Engineer: How does a nanobody grip a mostly helical surface where greasy side chains lie among charged ones? Our target is an archaeal PIN domain-containing protein.

Target sequence: MSVIGLDTCSIIDIFRGDKSIKKFLINNNEVLSATILSYLELQFGINPDDKDHKEEQKYYDNFFSEILHFRLTDKACKKTSEIHWKLRKKGRKIDQFDCTIAGIFLSNGVNKILTRNTKHFERIDKIRVIRY

Starting nanobody: QVQLVESGGGLVQPGGSLRLSCAASGFTLSDYQMSWVRQAPGEGFEWVSSILFFGMILDGDSAKGRFTTSRDDAKNTLYLQMSNLQPEDTGVYYCATDRGFLSRGQFDSWGQGTQVTVSS

Backbone model:
């Protein structure tokens, strides 16, 4: 059974019940995975002093406890650096968060990323970008 | 016309069990993520659990170890099996579609709720 990586936008689309990602996931049996960086990105939307955000925080915590997700390890950092310098050699760059997400996935043997934003990852060698 | 109808609430003693049902009409329940939320008197809404459209179940603090969420696609019905109920579980229990407490949009549907009362 293969593993597919979610970026932050695809995770948000899952939460919102986006029709396109629903159709993709209903028709596919791949194991979903995420990275700690997507958890961090969701945290930027949480105001700990806002009572309404408390229930949202619990939802995010439970989602990440149930989904396979990867941490930012030394190996992931080195893979991220490799991606960054390969792109730079080609005269290209991508957002640091996206580069790190890809580095984490590749360091864990995940080469498929499900995303709405294919341009974020399409220039990365060894990444198969799956659009929904 | 989208409609959600909760049932199965009632009066139960501490430690007891109840099974709540949420019958959906006007749409296919399994096409949406569904959530259980509850509201105690004078309090805000508390997220209880969700089942994502691809079947993953997410449990809030109140549900872990005590409540089980499931759905029956043939009956187009969502369930919440509650066990070891305590007085703090008293409240009105609602089911909601994808757009329940996290919704920012077009399909924000809630049922009318079913009362659960836990007292001796």
């Amino acid at each position: 059974m293969s593993v597919i990586g979610l970026d932050t936008c695809s995770i948000i689309d899952i939460f919102r019940g986006d029709k396109s990602i629903k159709k993709f996931l209903i028709n596919n049996n791949e194991v979903l995975s995420a990275t700690i960086l997507s958890y961090l990105e969701l945290q930027f939307g949480i105001n700990p002093d806002d009572k309404d955000h408390k229930e949202e925080q619990k939802y995010y915590d439970n989602f990440f406890s149930e989904i396979l997700h990867f941490r930012l390890t030394d190996k992931a950092c080195k893979k991220t650096s490799e991606i960054h310098w390969k792109l730079r050699k080609k005269g290209r760059k991508i957002d640091q968060f996206d580069c790190t997400i890809a580095g984490i996935f590749l360091s864990n043997g995940v080469n498929k990323i499900l995303t709405r934003n294919t341009k974020h990852f399409e220039r990365i060698d060894k990444i198969r970008v799956i659009r929904y | 016309q989208v409609q959600l109808v909760e049932s199965g609430g009632g009066l139960v003693q501490p430690g007891g069990s109840l099974r709540l049902s949420c019958a959906a009409s006007g749409f296919t329940l399994s096409d949406y993520q569904m959530s259980w939320v509850r509201q105690a008197p004078g309090e805000g809404f508390e997220w209880v659990s969700s089942i994502l459209f691809f079947g993953m179940i997410l449990d809030g603090d109140s549900a872990k170890g005590r409540f089980t969420t499931s759905r029956d696609d043939a009956k187009n019905t969502l369930y919440l099996q509650m066990s070891n109920l305590q007085p703090e579980d008293t409240g009105v229990y609602y089911c909601a579609t994808d757009r329940g407490f996290l919704s920012r949009g077009q399909f924000d549907s809630w049922g009318q709720g079913t009362q659960v009362t836990v007292s001796s």

Analyst: It has to cover the nonpolar groups while leaving the polar ones a partner or access to water. All structures and binding changes here come from computation, with nothing measured at the bench. Numbering runs sequentially along each chain, without an antibody scheme.

At the start, the binder's CDR2 loop lays Leu52, Phe53, Phe54, Met56 and Leu58 on a patch that includes target Ile14, Leu25, Leu32 and Phe63. Framework Trp47 and CDR3 Phe101 meet the helix bearing target Tyr59, and CDR1 supplies hydrogen bonds.

Engineer: Each mutant is built on the running best and compared with it, beginning with that design. What does Tyr32Trp/Leu58Ser do to binding?

Analyst: It greatly impairs predicted binding. Binder Tyr32, in CDR1, only grazes target Lys22, but binder Leu58 rests against target Tyr59, Asn62, Phe63 and Glu66. Small, polar serine would cover less of those rings, a plausible cost, though the mutant has no reliable placement to confirm it.

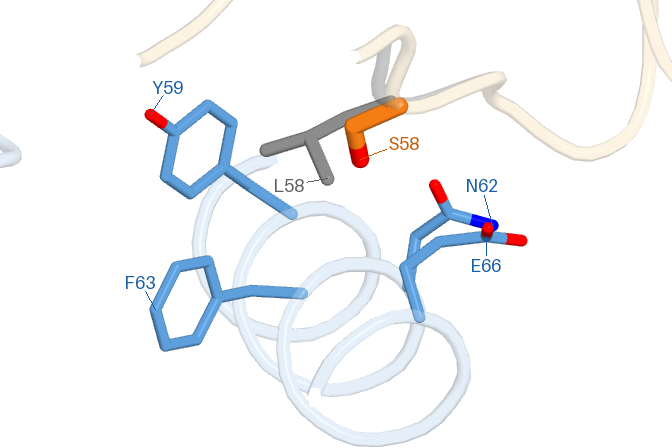
Leu58Ser laid onto the earlier pose near target Tyr59, Asn62, Phe63 and Glu66, with the old side chain gray, the new one orange and target residues blue. In every panel, a dashed line is a polar contact in that particular model; the text follows the consensus of the predictions, so the two can differ.

Engineer: Up, down or flat after Leu52Phe/Phe54Pro?

Analyst: Far down, in the prediction, with no dependable pose. Binder Leu52 sits on target Phe63, and binder Phe54 on target Ile14, Leu25 and Leu32. Proline removes a broad nonpolar ring and constrains the backbone, while phenylalanine may crowd position 52. Either could be responsible.

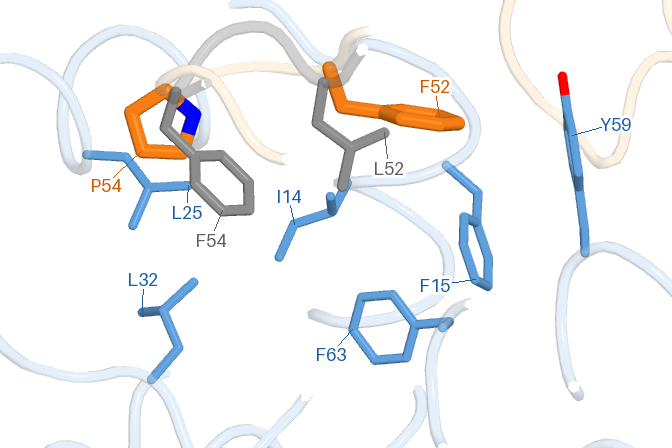
Leu52Phe/Phe54Pro near target Ile14, Leu25, Leu32 and Phe63.

Engineer: Is Tyr32Leu/Phe54Tyr/Leu102Tyr harmful or helpful?

Analyst: Very harmful to predicted binding, apparently. Tyrosine at binder 54 brings a hydroxyl to a hydrocarbon patch, where it may lose water without finding a partner. But the binder's light touch on target Lys22 and its CDR3 Leu102 contact with target Tyr59 are also at stake, and the new arrangement is unresolved.

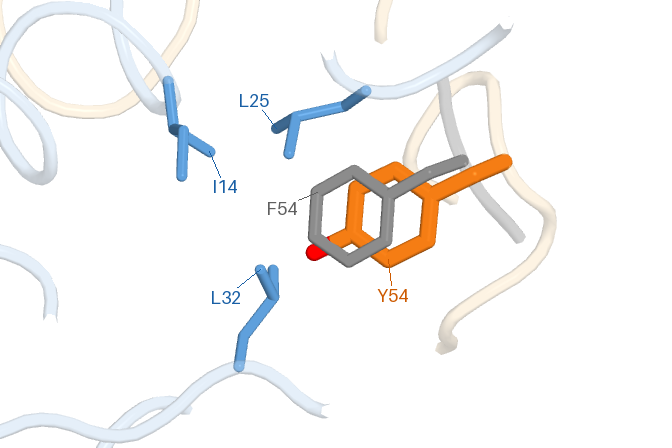
Phe54Tyr laid onto the earlier pose near target Ile14, Leu25 and Leu32.

Engineer: Does Ile57Leu/Arg99Tyr/Leu102Phe weaken binding?

Analyst: Yes, it is predicted to. Binder Ile57 in CDR2 skims target Asn62 and Glu66, binder Arg99 in CDR3 skims target Arg16, and binder Leu102 leans on target Tyr59. Two new rings might crowd CDR3, but without a trustworthy pose the contacts settle little.

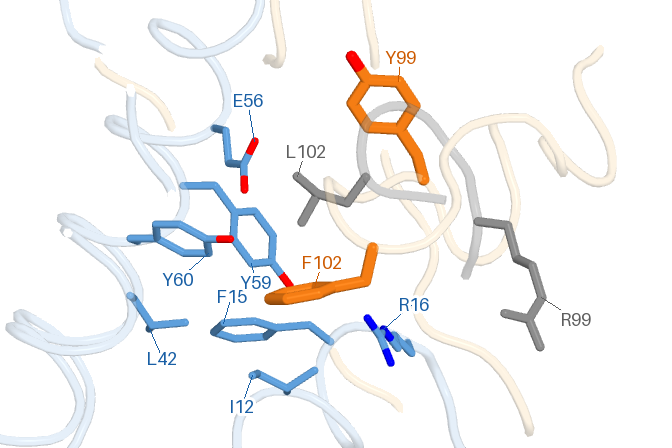
Leu102Phe/Arg99Tyr laid onto the earlier pose near target Phe15, Arg16, Glu56 and Tyr59.

Engineer: Sort Asp98Tyr/Leu102Ser: stronger binder, weaker binder or no change?

Analyst: A much weaker binder is expected, and its position is uncertain. The binder's Asp98, in CDR3, hardly reaches target Phe15, so a bulky ring there may act by disturbing the loop. Serine also shortens the side chain that meets target Tyr59, and the two effects cannot be separated.

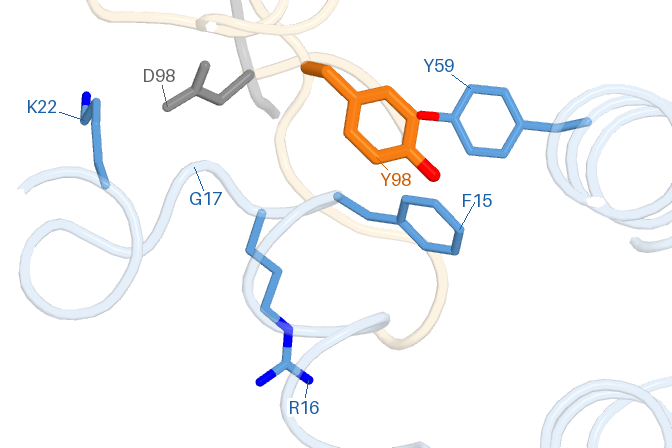
Asp98Tyr near target Phe15, Arg16 and Tyr59.

Engineer: Explain what Tyr32Asp/Phe54Lys/Asp98Arg does.

Analyst: It impairs computed binding and leaves no convincing pose. Binder positions 32 and 98 have only marginal contacts, with target Lys22 and Phe15 respectively. The likeliest problem is lysine replacing the ring among target Ile14, Leu25 and Leu32, since nonpolar neighbours cannot stabilize its charge.

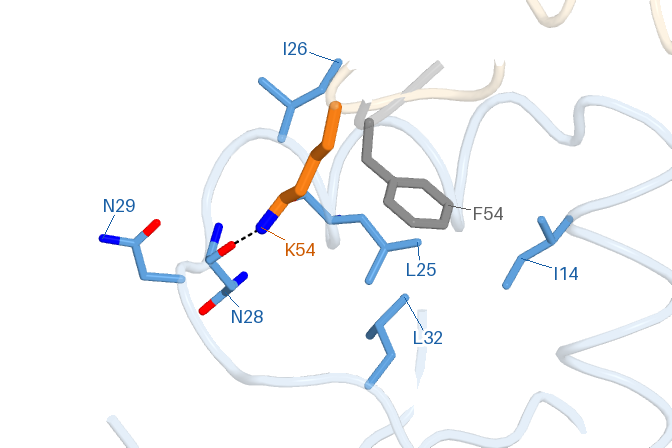
Phe54Lys near target Ile14, Leu25 and Leu32.

Engineer: Where does binding go after Gln33Asn/Arg99Glu/Phe107Tyr: up, down or flat?

Analyst: Sharply up, by prediction, so this becomes the running best. Binder Gln33, in CDR1, hydrogen-bonds to target Tyr59 and the backbone of target Phe15. The shorter asparagine gives up the tyrosine and bonds to the backbone of both target Ile14 and Phe15. Binder Glu99 puts a negative charge near target Arg16, possibly relieving repulsion, although contact stays faint. Binder 107, in CDR3, has no lasting contact either way.

Elsewhere, the binder's framework Asp61 gains a salt bridge to target Lys58, and binder Met56 takes over from Leu58 against target Glu66. No single replacement can claim the gain.

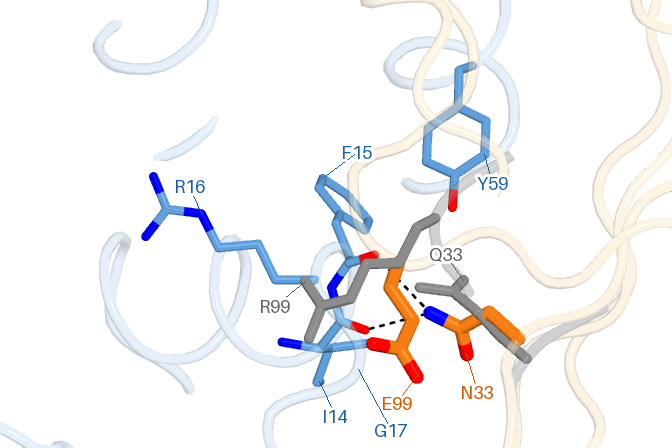
Gln33Asn/Arg99Glu near target Ile14, Phe15, Arg16 and Tyr59.

Engineer: Would Phe54Pro/Asp59Phe/Phe101Asn help or harm?

Analyst: It appears to harm modelled binding badly, and no pose is credible. The binder loses the Phe54 ring from target Ile14 and Leu32 and the Phe101 ring from target Glu56 and Tyr59, probably sacrificing much nonpolar contact. Binder Asp59, in CDR2, makes a backbone hydrogen bond with target Asn62, which a new side chain need not break.

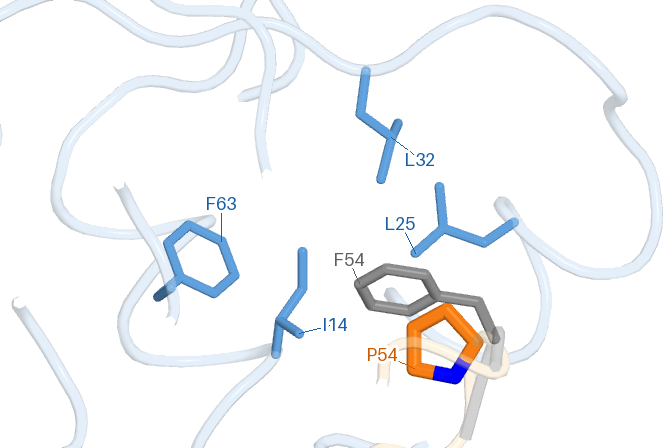
Phe54Pro near target Ile14, Leu25, Leu32 and Phe63.

Engineer: Is binding weakened by Asp31Phe/Leu58Met?

Analyst: No, predicted binding looks about the same, and neither replacement is kept. Binder Met58 covers target Tyr59, Asn62 and Phe63 as leucine does, suggesting that a similar nonpolar chain suffices. Binder Phe31, in CDR1, keeps the backbone hydrogen bond with target Lys22 and adds packing against it and target Ile26. Binder Glu99 gains contact with target Gly17 and a salt bridge to that lysine, but binder Phe101 leaves target Tyr59. Gains and losses may cancel.

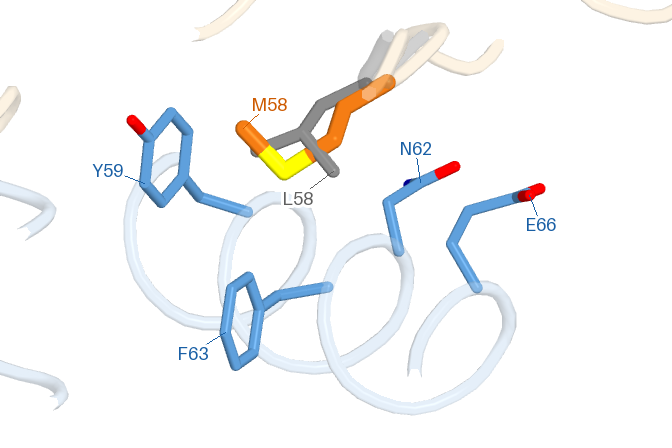
Leu58Met near target Tyr59, Asn62, Phe63 and Glu66.

Engineer: Which bin takes Tyr32Lys/Leu52Thr/Phe53Tyr: stronger, weaker or unchanged?

Analyst: Much weaker, as computed, with no clear placement. Threonine offers target Phe63 less hydrocarbon than leucine does. Binder Phe53, which lies against target Ile14, Lys22 and Leu25, acquires a hydroxyl, and the new binder lysine may repel target Lys22. All three could contribute.

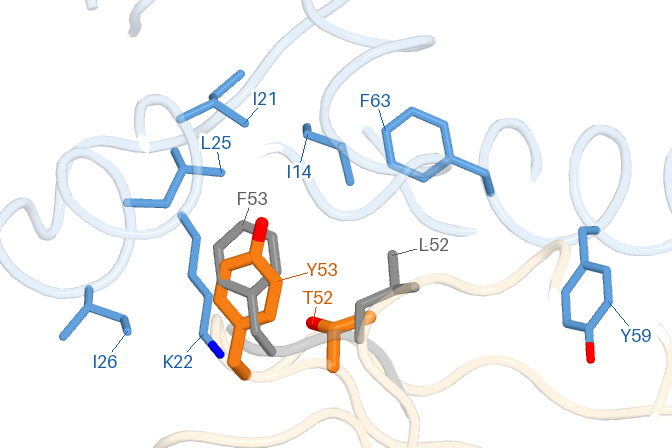
Phe53Tyr/Leu52Thr near target Ile14, Lys22, Leu25 and Phe63.

Engineer: What is the effect of Asp31Glu/Leu52Gly/Phe54Tyr?

Analyst: It severely impairs predicted binding. Binder 31 bonds with target Lys22 through backbone, so that conservative swap seems the least suspect. Glycine removes the side chain on target Phe63, and tyrosine again adds polarity beside target Ile14 and Leu32. With the pose in doubt, these remain inferences.

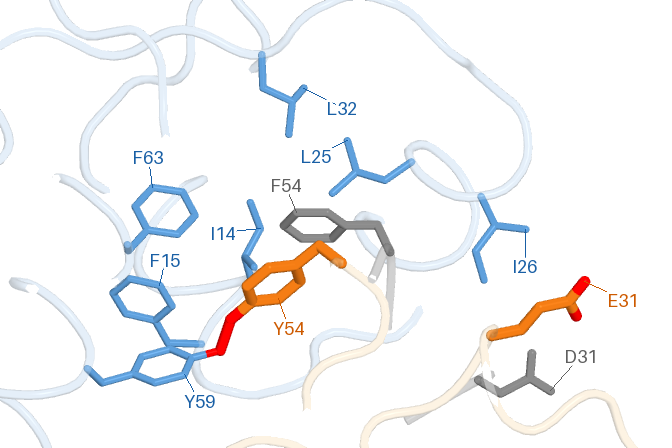
Phe54Tyr/Asp31Glu near target Ile14, Leu25, Ile26 and Leu32.

Engineer: And after Asn33Trp/Glu99Gln: up, down or flat?

Analyst: Steeply down in the model, which finds no firm pose. Tryptophan is much larger than binder Asn33 and is unlikely to reproduce its amide's bonds to the backbone of target Ile14 and Phe15. Glutamine also removes the binder's negative charge near target Arg16.

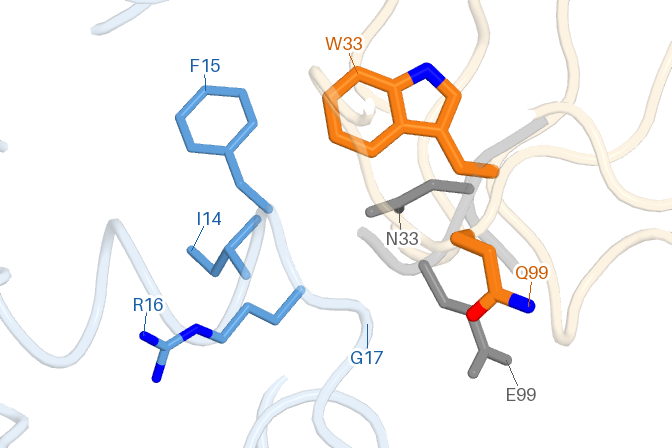
Asn33Trp/Glu99Gln near target Ile14, Phe15 and Arg16.

Engineer: Harmful or helpful: Leu102Gly/Gly105Arg?

Analyst: Helpful to predicted binding, apparently, and it becomes the running best, retaining Asn33, Glu99 and Tyr107. Binder Leu102 by now only brushes target Glu56, and glycine instead brushes target Arg16. Binder 105, also in CDR3, makes no persistent contact before or after. Binder Arg104 even loses a hydrogen bond to target His53 and a salt bridge to target Glu56. The contacts don't explain the gain, though moving a flexible glycine could reshape the loop.

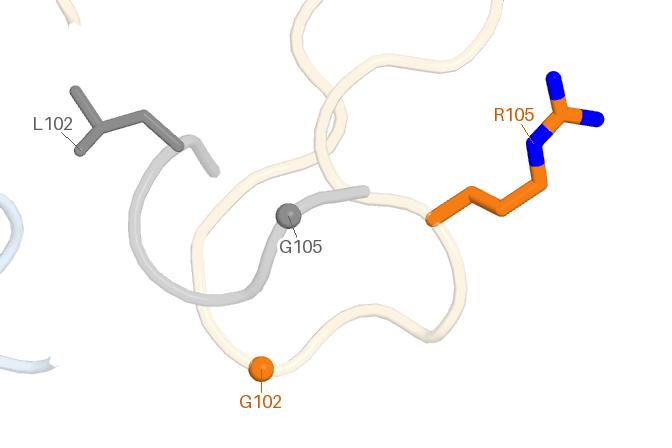
Leu102Gly/Gly105Arg with the old binder laid onto the new pose, and no target residue close enough to draw.

Engineer: Does Tyr32Phe/Phe101Leu loosen the grip?

Analyst: Yes, predicted binding weakens. Binder 32 grazes target Lys22 with or without its hydroxyl. Binder Phe101, however, lies along target Glu55, Glu56 and Tyr59, whereas leucine meets target Phe15 instead. That suggests a broad ring suits this helix better than a branched chain.

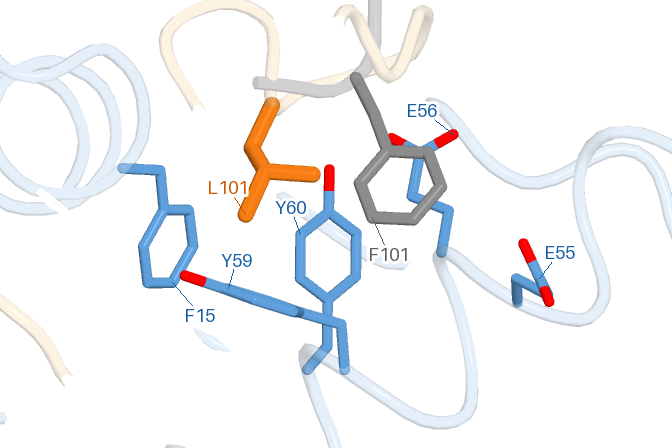
Phe101Leu near target Phe15, Glu55, Glu56 and Tyr59.

Engineer: Classify Met56Leu/Leu58Lys/Gly102His as stronger, weaker or no change.

Analyst: Far weaker, predictions say, and it cannot be placed reliably. Binder Met56 spans target Phe63, Glu66 and Ile67, which a branched leucine may not manage. Lysine brings charge to the binder's contact with target Tyr59, Asn62 and Phe63, and histidine restores bulk near target Arg16. The blame could be shared.

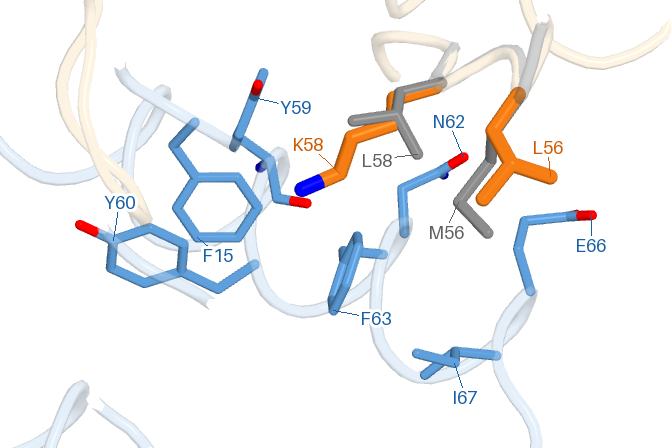
Met56Leu/Leu58Lys laid onto the earlier pose near target Tyr59, Phe63, Glu66 and Ile67.

Engineer: How does Asn33Glu/Gly100Val/Gly102Glu affect binding?

Analyst: It greatly reduces expected binding, leaving the pose uncertain. Unlike asparagine, a charged glutamate side chain cannot donate hydrogen bonds to the backbone carbonyls of target Ile14 and Phe15. The binder's two CDR3 glycines, lightly touching target Phe15 and Arg16, may also permit bends that larger residues resist.

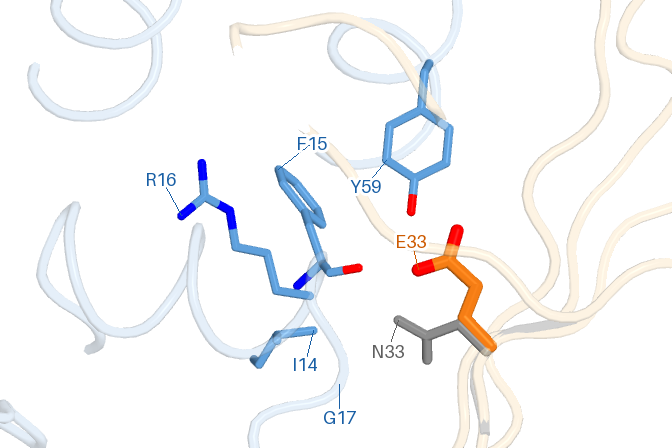
Asn33Glu laid onto the earlier pose near target Ile14, Phe15 and Arg16.

Engineer: Up, down or flat with Met56Val/Asp59Glu?

Analyst: Down, as modelled. Binder Glu59 preserves the backbone hydrogen bond with target Asn62. Binder Val56 still touches target Glu66 but loses target Phe63 and Ile67, so methionine's reach probably matters.

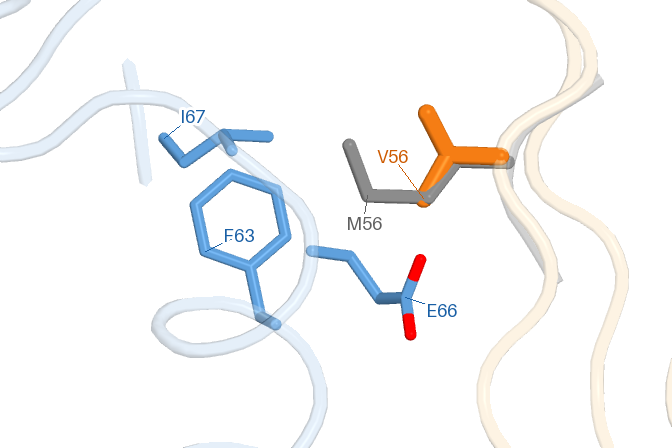
Met56Val near target Phe63, Glu66 and Ile67.

Engineer: Which design is best overall?

Analyst: The one carrying Gln33Asn/Arg99Glu/Leu102Gly/Gly105Arg/Phe107Tyr. Its predicted binding is far better than the start's, with moderate confidence in the interface.

Final nanobody: QVQLVESGGGLVQPGGSLRLSCAASGFTLSDYNMSWVRQAPGEGFEWVSSILFFGMILDGDSAKGRFTTSRDDAKNTLYLQMSNLQPEDTGVYYCATDEGFGSRRQYDSWGQGTQVTVSS

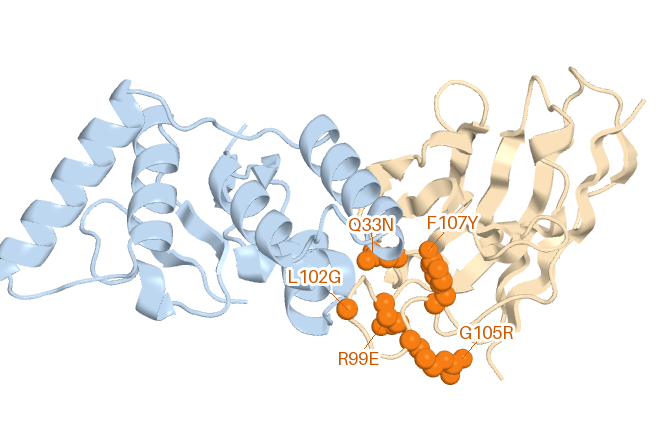
The final complex, with the target pale blue, the binder pale orange and side chains that differ from the start as orange spheres.

Engineer: So what does this target want from a binder?

Analyst: The predictions favor a nonpolar CDR2: phenylalanines at binder 53 and 54 over target Ile14, Leu25 and Leu32, with Leu52, a long Met56 and leucine or methionine at 58 around target Phe63. They favor binder Phe101 along the helix bearing target Tyr59, and a small amide at binder 33 facing the backbone of target Ile14 and Phe15. Binder Trp47 on that helix and Asp61 paired with target Lys58 also contribute contacts, though neither is varied. Binder 31 and 59 add backbone hydrogen bonds.

Glu99, Gly102, Arg105 and Tyr107 accompany the binder's predicted gains with little direct contact. Because replacements always come in groups, each preference is an inference, but the predictions argue against charge, hydroxyls, proline or shorter side chains at CDR2's nonpolar contacts, against bulk or charge at binder 33, and against losing the ring at binder 101.